Edits to a minibinder against a RING-type domain-containing protein

The target was a RING-type domain-containing protein from Percomorphaceae, or possibly one domain of it.

Target sequence: PSSTPTKQEKCYNPHDPTLTFVDGEDDLDFLYEGFKSRRAKMSCGHAVTPTSLTNWCRRLLDQGRSRFVCGGSGCSAEWTFAEVCKMALLTPEEMEYFQKTMEFNAARQTLATKLCPGCGFAVTRENGSDLNVLCKVCTAVKGRLFEFCWQCLREWKGARPRKDRCENDDCSNPSLETQKKNACADITWYGYGVHVECPCTCLLTSCIAAPRQTSIPVWKKK

Starting binder sequence: SEEEIQTLKDDLDILKQYRGYSREQLEIIIDLLIEAKFHYESEGNEELASLIDQMIDEVKEIAKEQ

Backbone model:
Amino acid sequence: PSSTPTKQEKCYNPHDPTLTFVDGEDDLDFLYEGFKSRRAKMSCGHAVTPTSLTNWCRRLLDQGRSRFVCGGSGCSAEWTFAEVCKMALLTPEEMEYFQKTMEFNAARQTLATKLCPGCGFAVTRENGSDLNVLCKVCTAVKGRLFEFCWQCLREWKGARPRKDRCENDDCSNPSLETQKKNACADITWYGYGVHVECPCTCLLTSCIAAPRQTSIPVWKKK
Amino acid sequence: SEEEIQTLKDDLDILKQYRGYSREQLEIIIDLLIEAKFHYESEGNEELASLIDQMIDEVKEIAKEQ
């Protein structure tokens, strides 16, 4: 190509009256990159630049989240998609990617996924109507079949397959209304998957103590 | 667990004192800290998530000094 414009870092318009500019540090610039834009306050009060906010939100989406939460220390504020679009100066292409990924992540989280009561890892139900659900991780770890009840989340008791209850005492179905609400409202956070040989904390400690370790295990990002 | 809490406190102490990290090592550390933060928040473990936040703040201080 004869001429390629220098890829410019996104910057706020300093005359935008809808922004609250601050002279402080960029709260999402974790490695002190020194992004050029003026800092502006998010609804939670933390200061961002368009690039640091874009990078943070991409990270949230890459981790499978469908909602945007502040990355500031000790902050639990949630941002709307509209606020993120405005404050990250998302291009139309970025907005489309963010929206589609949010919808995909949300659907995946609500679609037949619950945490196994035996190990805490996410389990996807293979049969959408049977309440007896196999946990592959527990089955592998225990060396024997482990199933749990999708309704009451206790180890399965009784005949299989079954769609209305297990035989644990408290697994009476209180109503179809409750069942429908549980199926629709069950959004579970997806953990680091099923790789149990090097948990996140073990790898983290290895990297922090680097003077005593000359190699760092290669982890695949999802 | 109490062992996890102590491990993260020990790691935090290292981050407060050690300054020999390369930029690339800090990039790996910050990625792992953020992933750990999400993990502990998903478990509802506010104490460990708070320790991770403190560690992220220390990584920012180390990066600023470089």
């Amino acid at each position: 190509p004869s001429s390629t414009p220098t890829k410019q870092e996104k910057c706020y318009n300093p005359h935008d009256p809808t922004l609250t500019f601050v002279d402080g540090e960029d709260d999402l610039d974790f490695l002190y990159e020194g992004f050029k834009s003026r800092r502006a306050k998010m609804s939670c009060g933390h200061a961002v630049t368009p690039t640091s906010l874009t990078n943070w939100c991409r990270r949230l989406l890459d981790q499978g989240r469908s909602r945007f939460v502040c990355g500031g220390s000790g902050c639990s504020a949630e941002w709307t998609f509209a606020e993120v679009c405005k404050m990250a100066l998302l291009t139309p292409e970025e907005m489309e990617y963010f929206q589609k990924t949010m919808e995909f992540n949300a659907a995946r989280q609500t679609l037949a996924t619950k945490l196994c009561p035996g190990c805490g890892f996410a389990v996807t139900r293979e049969n959408g109507s049977d309440l007896n659900v196999l946990c592959k991780v527990c089955t592998a770890v225990k060396g024997r079949l482990f199933e749990f009840c999708w309704q009451c989340l206790r180890e399965w008791k009784g005949a299989r397959p079954r769609k209305d209850r297990c035989e644990n005492d408290d697994c009476s179905n209180p109503s179809l209304e409750t069942q429908k609400k549980n199926a629709c409202a069950d959004i579970t956070w997806y953990g680091y998957g099923v790789h149990v040989e090097c948990p996140c904390t073990c790898l983290l400690t290895s990297c922090i103590a680097a003077p005593r370790q000359t190699s760092i295990p290669v982890w695949k990002k999802k | 667990s109490e062992e996890e809490i102590q491990t993260l406190k020990d790691d935090l102490d290292i981050l407060k004192q050690y300054r020999g990290y390369s930029r690339e090592q800090l990039e790996i550390i910050i990625d792992l800290l953020i992933e750990a933060k999400f993990h502990y928040e998903s478990e509802g473990n506010e104490e460990l998530a708070s320790l991770i936040d403190q560690m992220i703040d220390e990584v920012k201080e180390i990066a600023k000094e470089q």

All structures and outcomes described here are computed predictions, and none has been checked by experiment.

In trial 1, with leucine in place of Ile30 and arginine in place of Lys37, both in the binder's second helix, predicted binding was essentially unchanged. Although the pose shifted, leucine kept isoleucine's contacts with the target's Phe30 and Leu31. Arginine, like lysine, only grazed the target's loop around Gly72. Neither edit was kept.

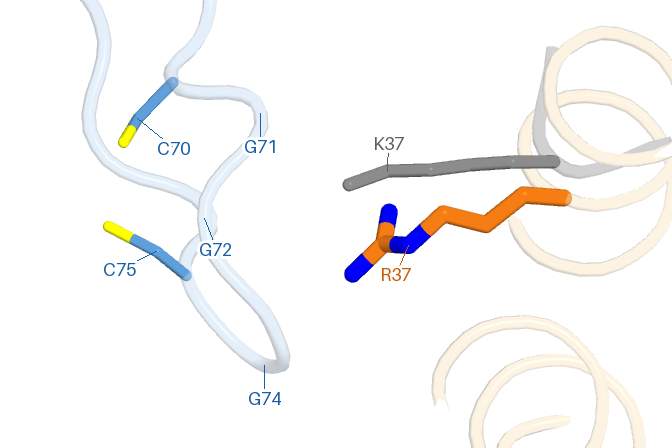
Arginine (orange) in place of Lys37 (gray) is shown with target residues Cys70, Gly71, Gly72, Gly74 and Cys75 (blue). The close-ups each come from a single predicted structure, whose polar contacts are dashed; only those that persist from model to model count as bonds in the text.

In trial 2, arginine in place of Lys37 and histidine in place of Phe38 made for a far worse predicted binder. The binder's Phe38, in the second helix, had rested against the target's Trp56, Leu60, Gln63 and Arg65, and the variant could not be placed reliably. Polar histidine may suit that largely hydrophobic patch poorly, though its effect was not isolated.

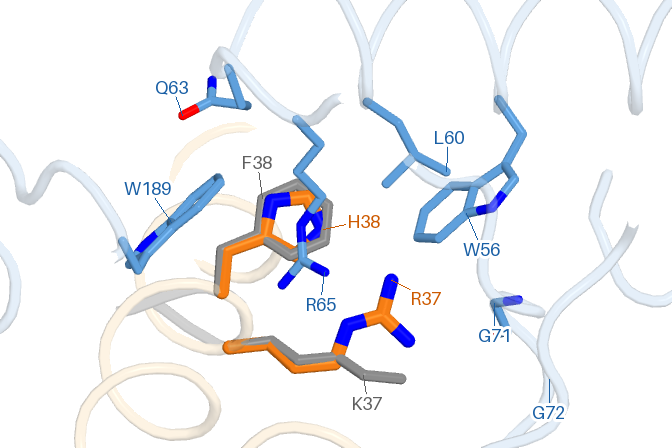
Histidine 38 and arginine 37, overlaid on the earlier pose, appear with target Trp56, Leu60, Gln63, Arg65, Gly71 and Gly72.

The variant in trial 3 carried only tyrosine in place of Phe38, and the predicted verdict was strongly destabilizing for binding. No dependable pose emerged. Tyrosine adds just a hydroxyl, so the site by the target's Trp56 and Leu60 apparently tolerated little extra polarity or length.

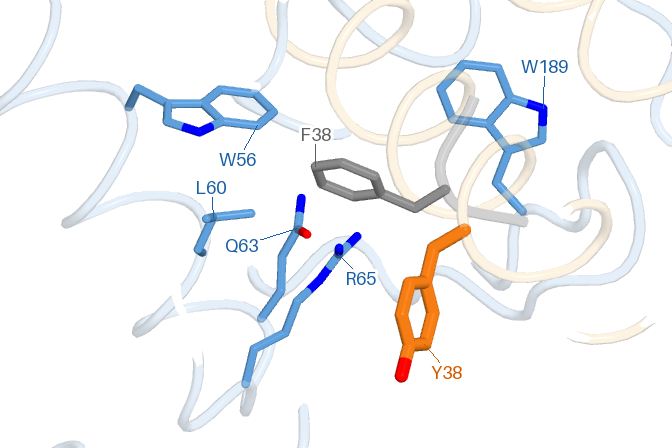
Tyrosine in place of Phe38 is drawn with target Trp56, Leu60, Gln63, Arg65 and Trp189.

With the best design so far, still the starting one, as the baseline, glutamine in place of Ile34 and methionine in place of Lys64 sharply lowered predicted affinity in trial 4, leaving the pose uncertain. The binder's Ile34, in the second helix, had touched the target's Phe30, Trp56 and Arg59. Its Lys64, in the third, had lain against target Tyr32 and formed a salt bridge with Glu25. Either a polar amide among aromatic rings or the missing charge could have been responsible.

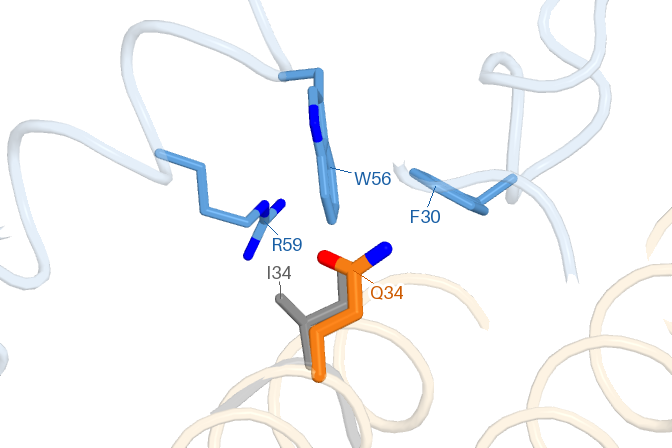
Glutamine in place of Ile34, overlaid on the earlier pose, appears with target Phe30, Trp56 and Arg59.

In trial 5, with leucine in place of Glu4 in the first helix and glycine in place of Glu41 in the second, the predicted change in binding was negligible. Glu4 had only brushed the target's Thr201, and Glu41 had no consistent partner. Neither replacement found one, suggesting that both positions were peripheral.

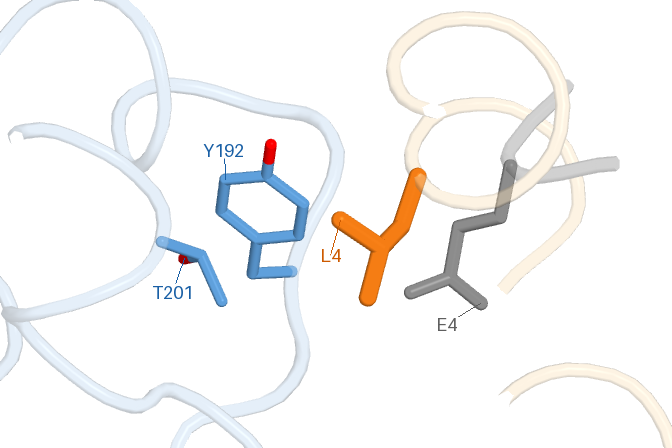
Leucine in place of Glu4 is shown with target Tyr192 and Thr201.

Aspartate in place of Ser42, in the second helix, made for about the same predicted binder in trial 6. Serine had made no lasting contact, whereas aspartate formed a salt bridge with the target's Arg65. A charge pair at an interface edge may gain little over contact with water, and the edit was not kept.

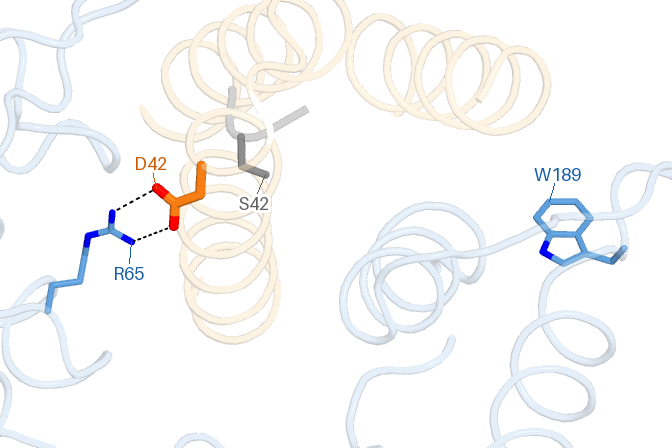
Aspartate in place of Ser42 is drawn with target Arg65 and Trp189.

The variant in trial 7, with isoleucine in place of Glu4 and valine in place of Ile14, was judged neutral for predicted binding. Ile14, in the first helix, had touched the target's Ile208 and Ala209, but neither new residue held a contact. The pose shifted and the binder's Asp11 and Leu15 also left target Ile208, suggesting that this packing contributed little.

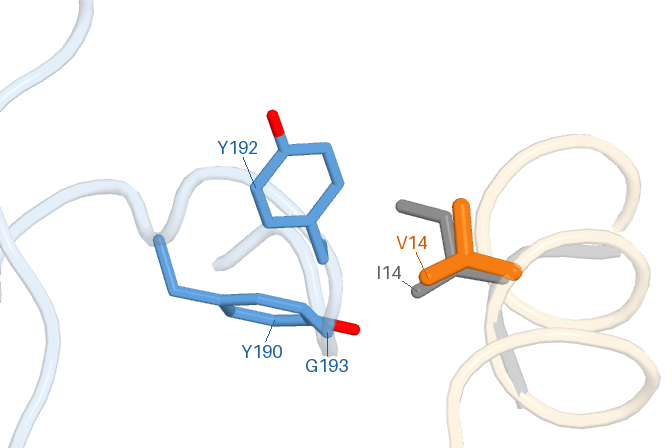
Valine in place of Ile14, with the old binder overlaid on the new pose, appears with target Tyr190, Tyr192 and Gly193.

Relative to the best design so far, glutamine in place of Glu35 and asparagine in place of Phe38 greatly lowered predicted affinity in trial 8. The binder's Glu35, in the second helix, had hydrogen-bonded to the target's Gln63, and the variant had no credible placement. Losing the phenyl ring was a plausible cause, given the tyrosine result, but the edits were not separated.

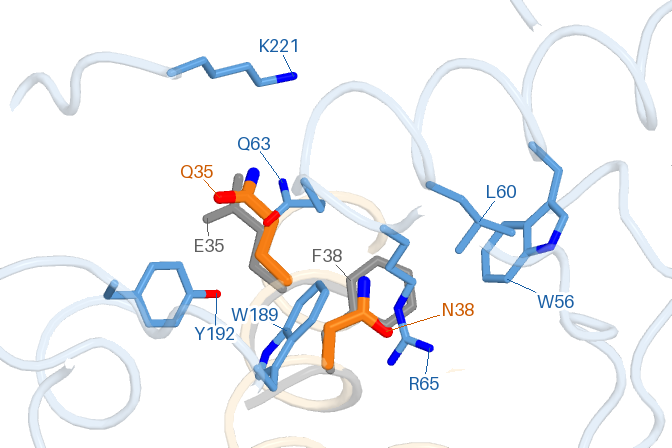
Asparagine 38 and glutamine 35, overlaid on the earlier pose, appear with target Trp56, Leu60, Gln63 and Arg65.

In trial 9, with tryptophan in place of Lys37, predicted binding decreased. Lysine had skimmed the target's Gly71 and Gly72, and tryptophan made no stable contact. So small a loss of contact did not explain the result, though a bulky ring may fit poorly beside this loop.

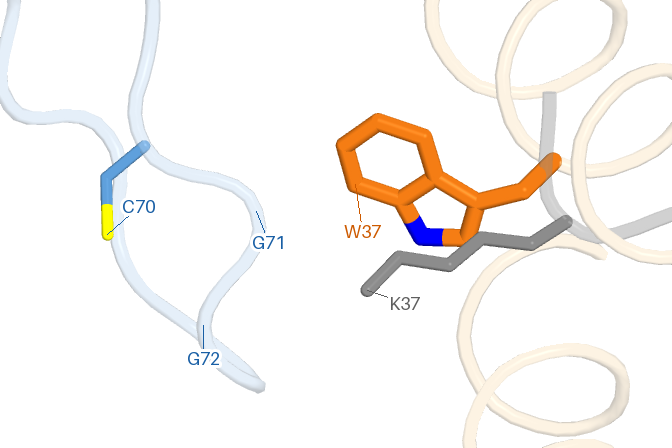
Tryptophan in place of Lys37 is shown with target Cys70, Gly71 and Gly72.

Isoleucine in place of Asp53, in the third helix, made for a comparable predicted binder in trial 10. Aspartate had touched the target's Ser73 and hydrogen-bonded to the backbone of Gly74. Isoleucine cannot make that side-chain bond and scarcely reached either residue, so the bond appeared dispensable.

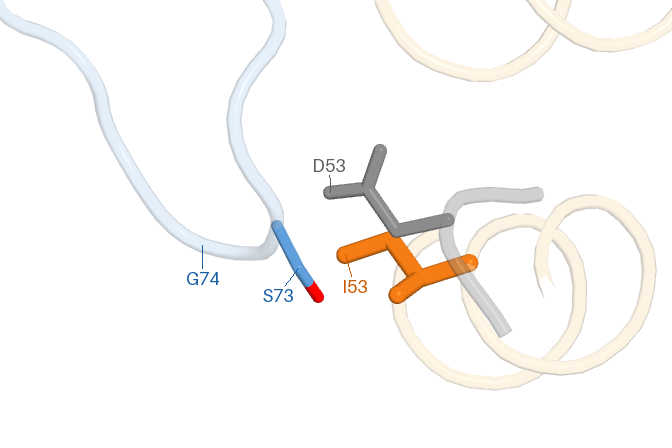
Isoleucine in place of Asp53 is drawn with target Ser73 and Gly74.

The variant in trial 11, with arginine in place of Ile28 and tryptophan in place of Ala63, was predicted to be strongly destabilizing for binding and had no reliable pose. The binder's Ile28, in the second helix, had lightly touched the target's Cys207 and Ile216. Its Ala63, in the third, had sat against target Leu31. Either a charge near hydrophobic groups or crowding by the large ring could account for the loss.

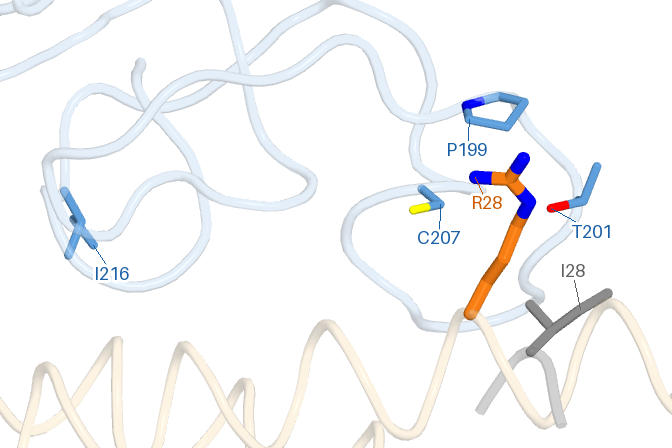
Arginine in place of Ile28 is shown with target Pro199, Thr201, Cys207 and Ile216.

Against the same baseline, alanine in place of Leu26 and arginine in place of Ile29, both in the second helix, markedly lowered predicted affinity in trial 12. Leu26 had grazed the target's Leu31, and Ile29 had lain against its Cys207 and Ile208. The variant's position was unresolved. Removing these hydrophobic side chains may have disturbed the interface or the binder's own core.

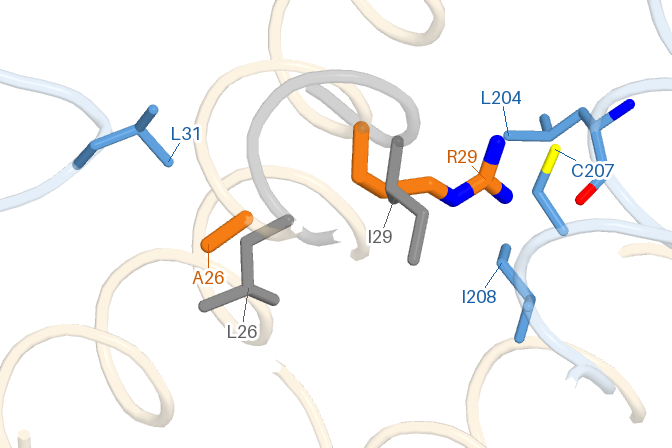
Arginine 29 and alanine 26, overlaid on the earlier pose, appear with target Leu31, Leu204, Cys207 and Ile208.

In trial 13, with valine in place of Ile34, predicted binding increased, and the variant became the best design so far. Valine kept the contacts with the target's Trp56 and Arg59 but no longer reached its Phe30. The binder's Ile14 met target Arg212 and its Phe38 met target Val69, although the latter contact had also appeared in neutral trials. A shorter side chain that was still hydrophobic may have let the helix settle more comfortably.

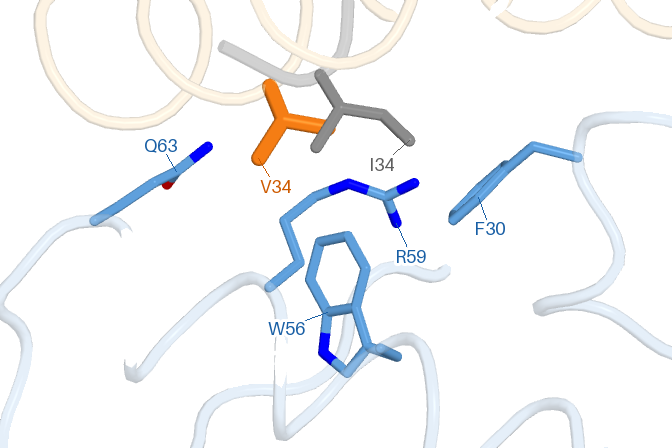
Valine in place of Ile34 is drawn with target Phe30, Trp56, Arg59 and Gln63.

Added to the Val34 design in trial 14, methionine in place of Asp11, in the first helix, made for a worse predicted binder. Aspartate had hydrogen-bonded to the target's Thr205 and touched Ile208. Methionine lost the bond while spreading across target Tyr192, Thr205, Ile208 and Ala209, and the binder's Tyr18 lost its hydrogen bond to target Pro211. The wider packing may have come at the expense of the surrounding fit.

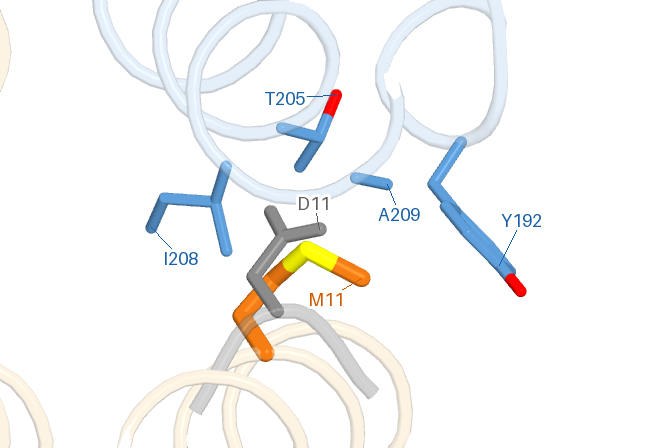
Methionine in place of Asp11 is shown with target Tyr192, Thr205, Ile208 and Ala209.

The variant in trial 15, with lysine in place of Tyr18 in the loop after the first helix, was roughly neutral for predicted binding and was not kept. Tyrosine had bonded to the backbone of the target's Pro211 and touched Arg212, while lysine held neither. The binder's Gln25 took up these contacts, which may have compensated.

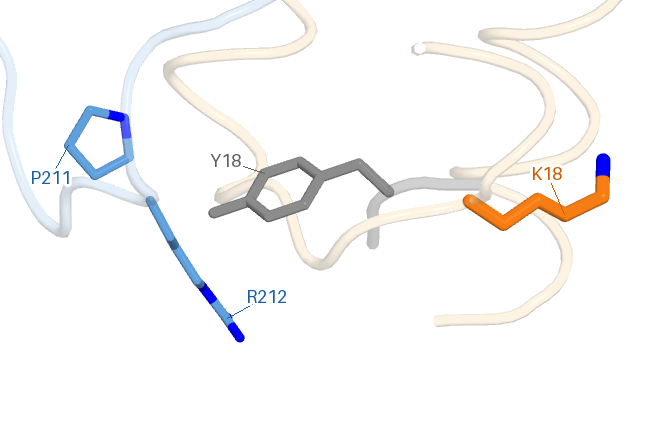
Lysine in place of Tyr18 is drawn with target Pro211 and Arg212.

With the Val34 design as the baseline, leucine in place of Ile30 raised predicted affinity in trial 16 and was carried forward. Isoleucine had by then touched only the target's Phe30, whereas leucine also reached its Leu31 and Arg59. The pose shifted, and the binder's Asp31 gained a backbone hydrogen bond to target Gln63. Leucine branches farther from the backbone and may have filled this site better. It had brought no gain in trial 1, so its benefit may depend on having Val34 or on keeping Lys37.

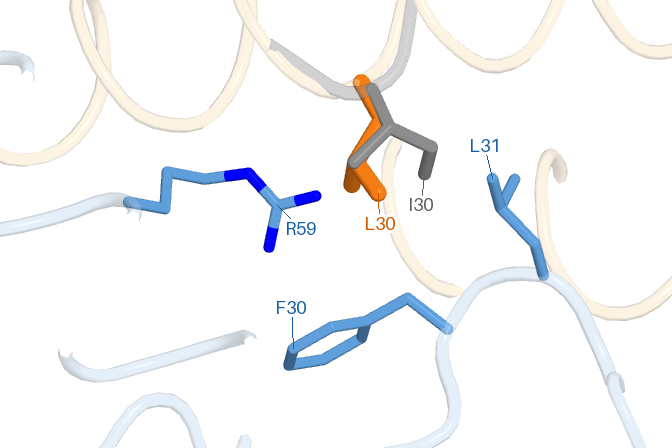
Leucine in place of Ile30 is shown with target Phe30, Leu31 and Arg59.

In trial 17, with methionine in place of Ile56 and serine in place of Ala63, both in the third helix, predicted binding increased and both edits were kept. Position 56 still touched the target's Phe30, and position 63 its Leu31. The pose shifted, and the binder's Lys37 lost a hydrogen bond to target Gly72. Flexible methionine and small serine may have accommodated the shift, but the contacts did not explain the gain, and neither edit could be credited alone.

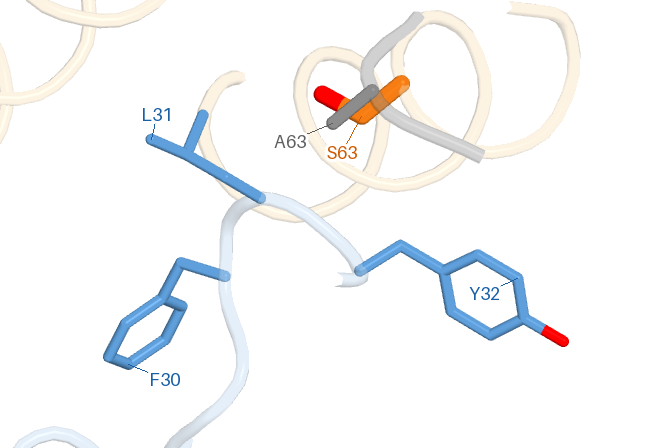
Serine in place of Ala63 is drawn with target Phe30, Leu31 and Tyr32.

That variant, carrying Leu30, Val34, Met56 and Ser63, was the best overall. It was predicted to bind far better than the starting design, with a confidently modelled interface.

Final binder sequence: SEEEIQTLKDDLDILKQYRGYSREQLEIILDLLVEAKFHYESEGNEELASLIDQMMDEVKEISKEQ

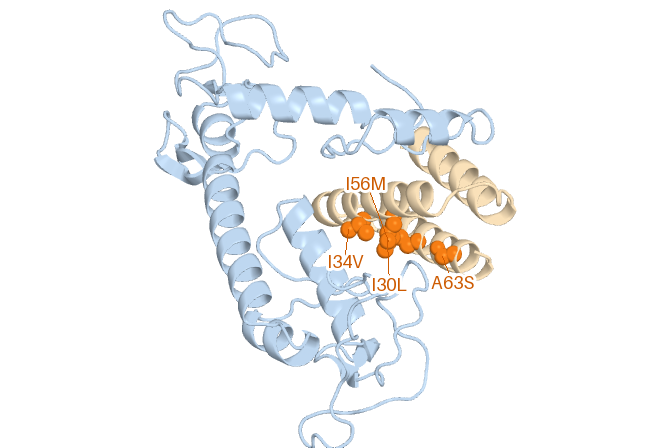
The final complex shows the target in pale blue, the binder in pale orange and the side chains changed from the start as orange spheres.

The predictions favored a binder whose second and third helices cover the target's Phe30–Leu31 loop and the helix bearing its Trp56, Arg59 and Leu60. On the binder, they favored phenylalanine at 38, a compact hydrophobic valine at 34 and, alongside it, leucine at 30. Methionine at 56 and a small serine at 63 were favored as a pair. Charged binder residues bordered this patch, with Arg23 pairing with target Glu33, Asp31 with target Arg59, and Lys60 and Lys64 with target Glu25, though none was tested alone.

The predictions disfavored tyrosine at binder position 38, tryptophan at 37 and methionine at 11. Variants with other polar residues at 38, glutamine at 34, arginine at 28 or 29, or tryptophan at 63 also fared badly, but each carried a second edit. The changes tried at 4, 14, 18, 41, 42 and 53 made little predicted difference, so the models favored refining the central hydrophobic fit over adding contacts at its edges.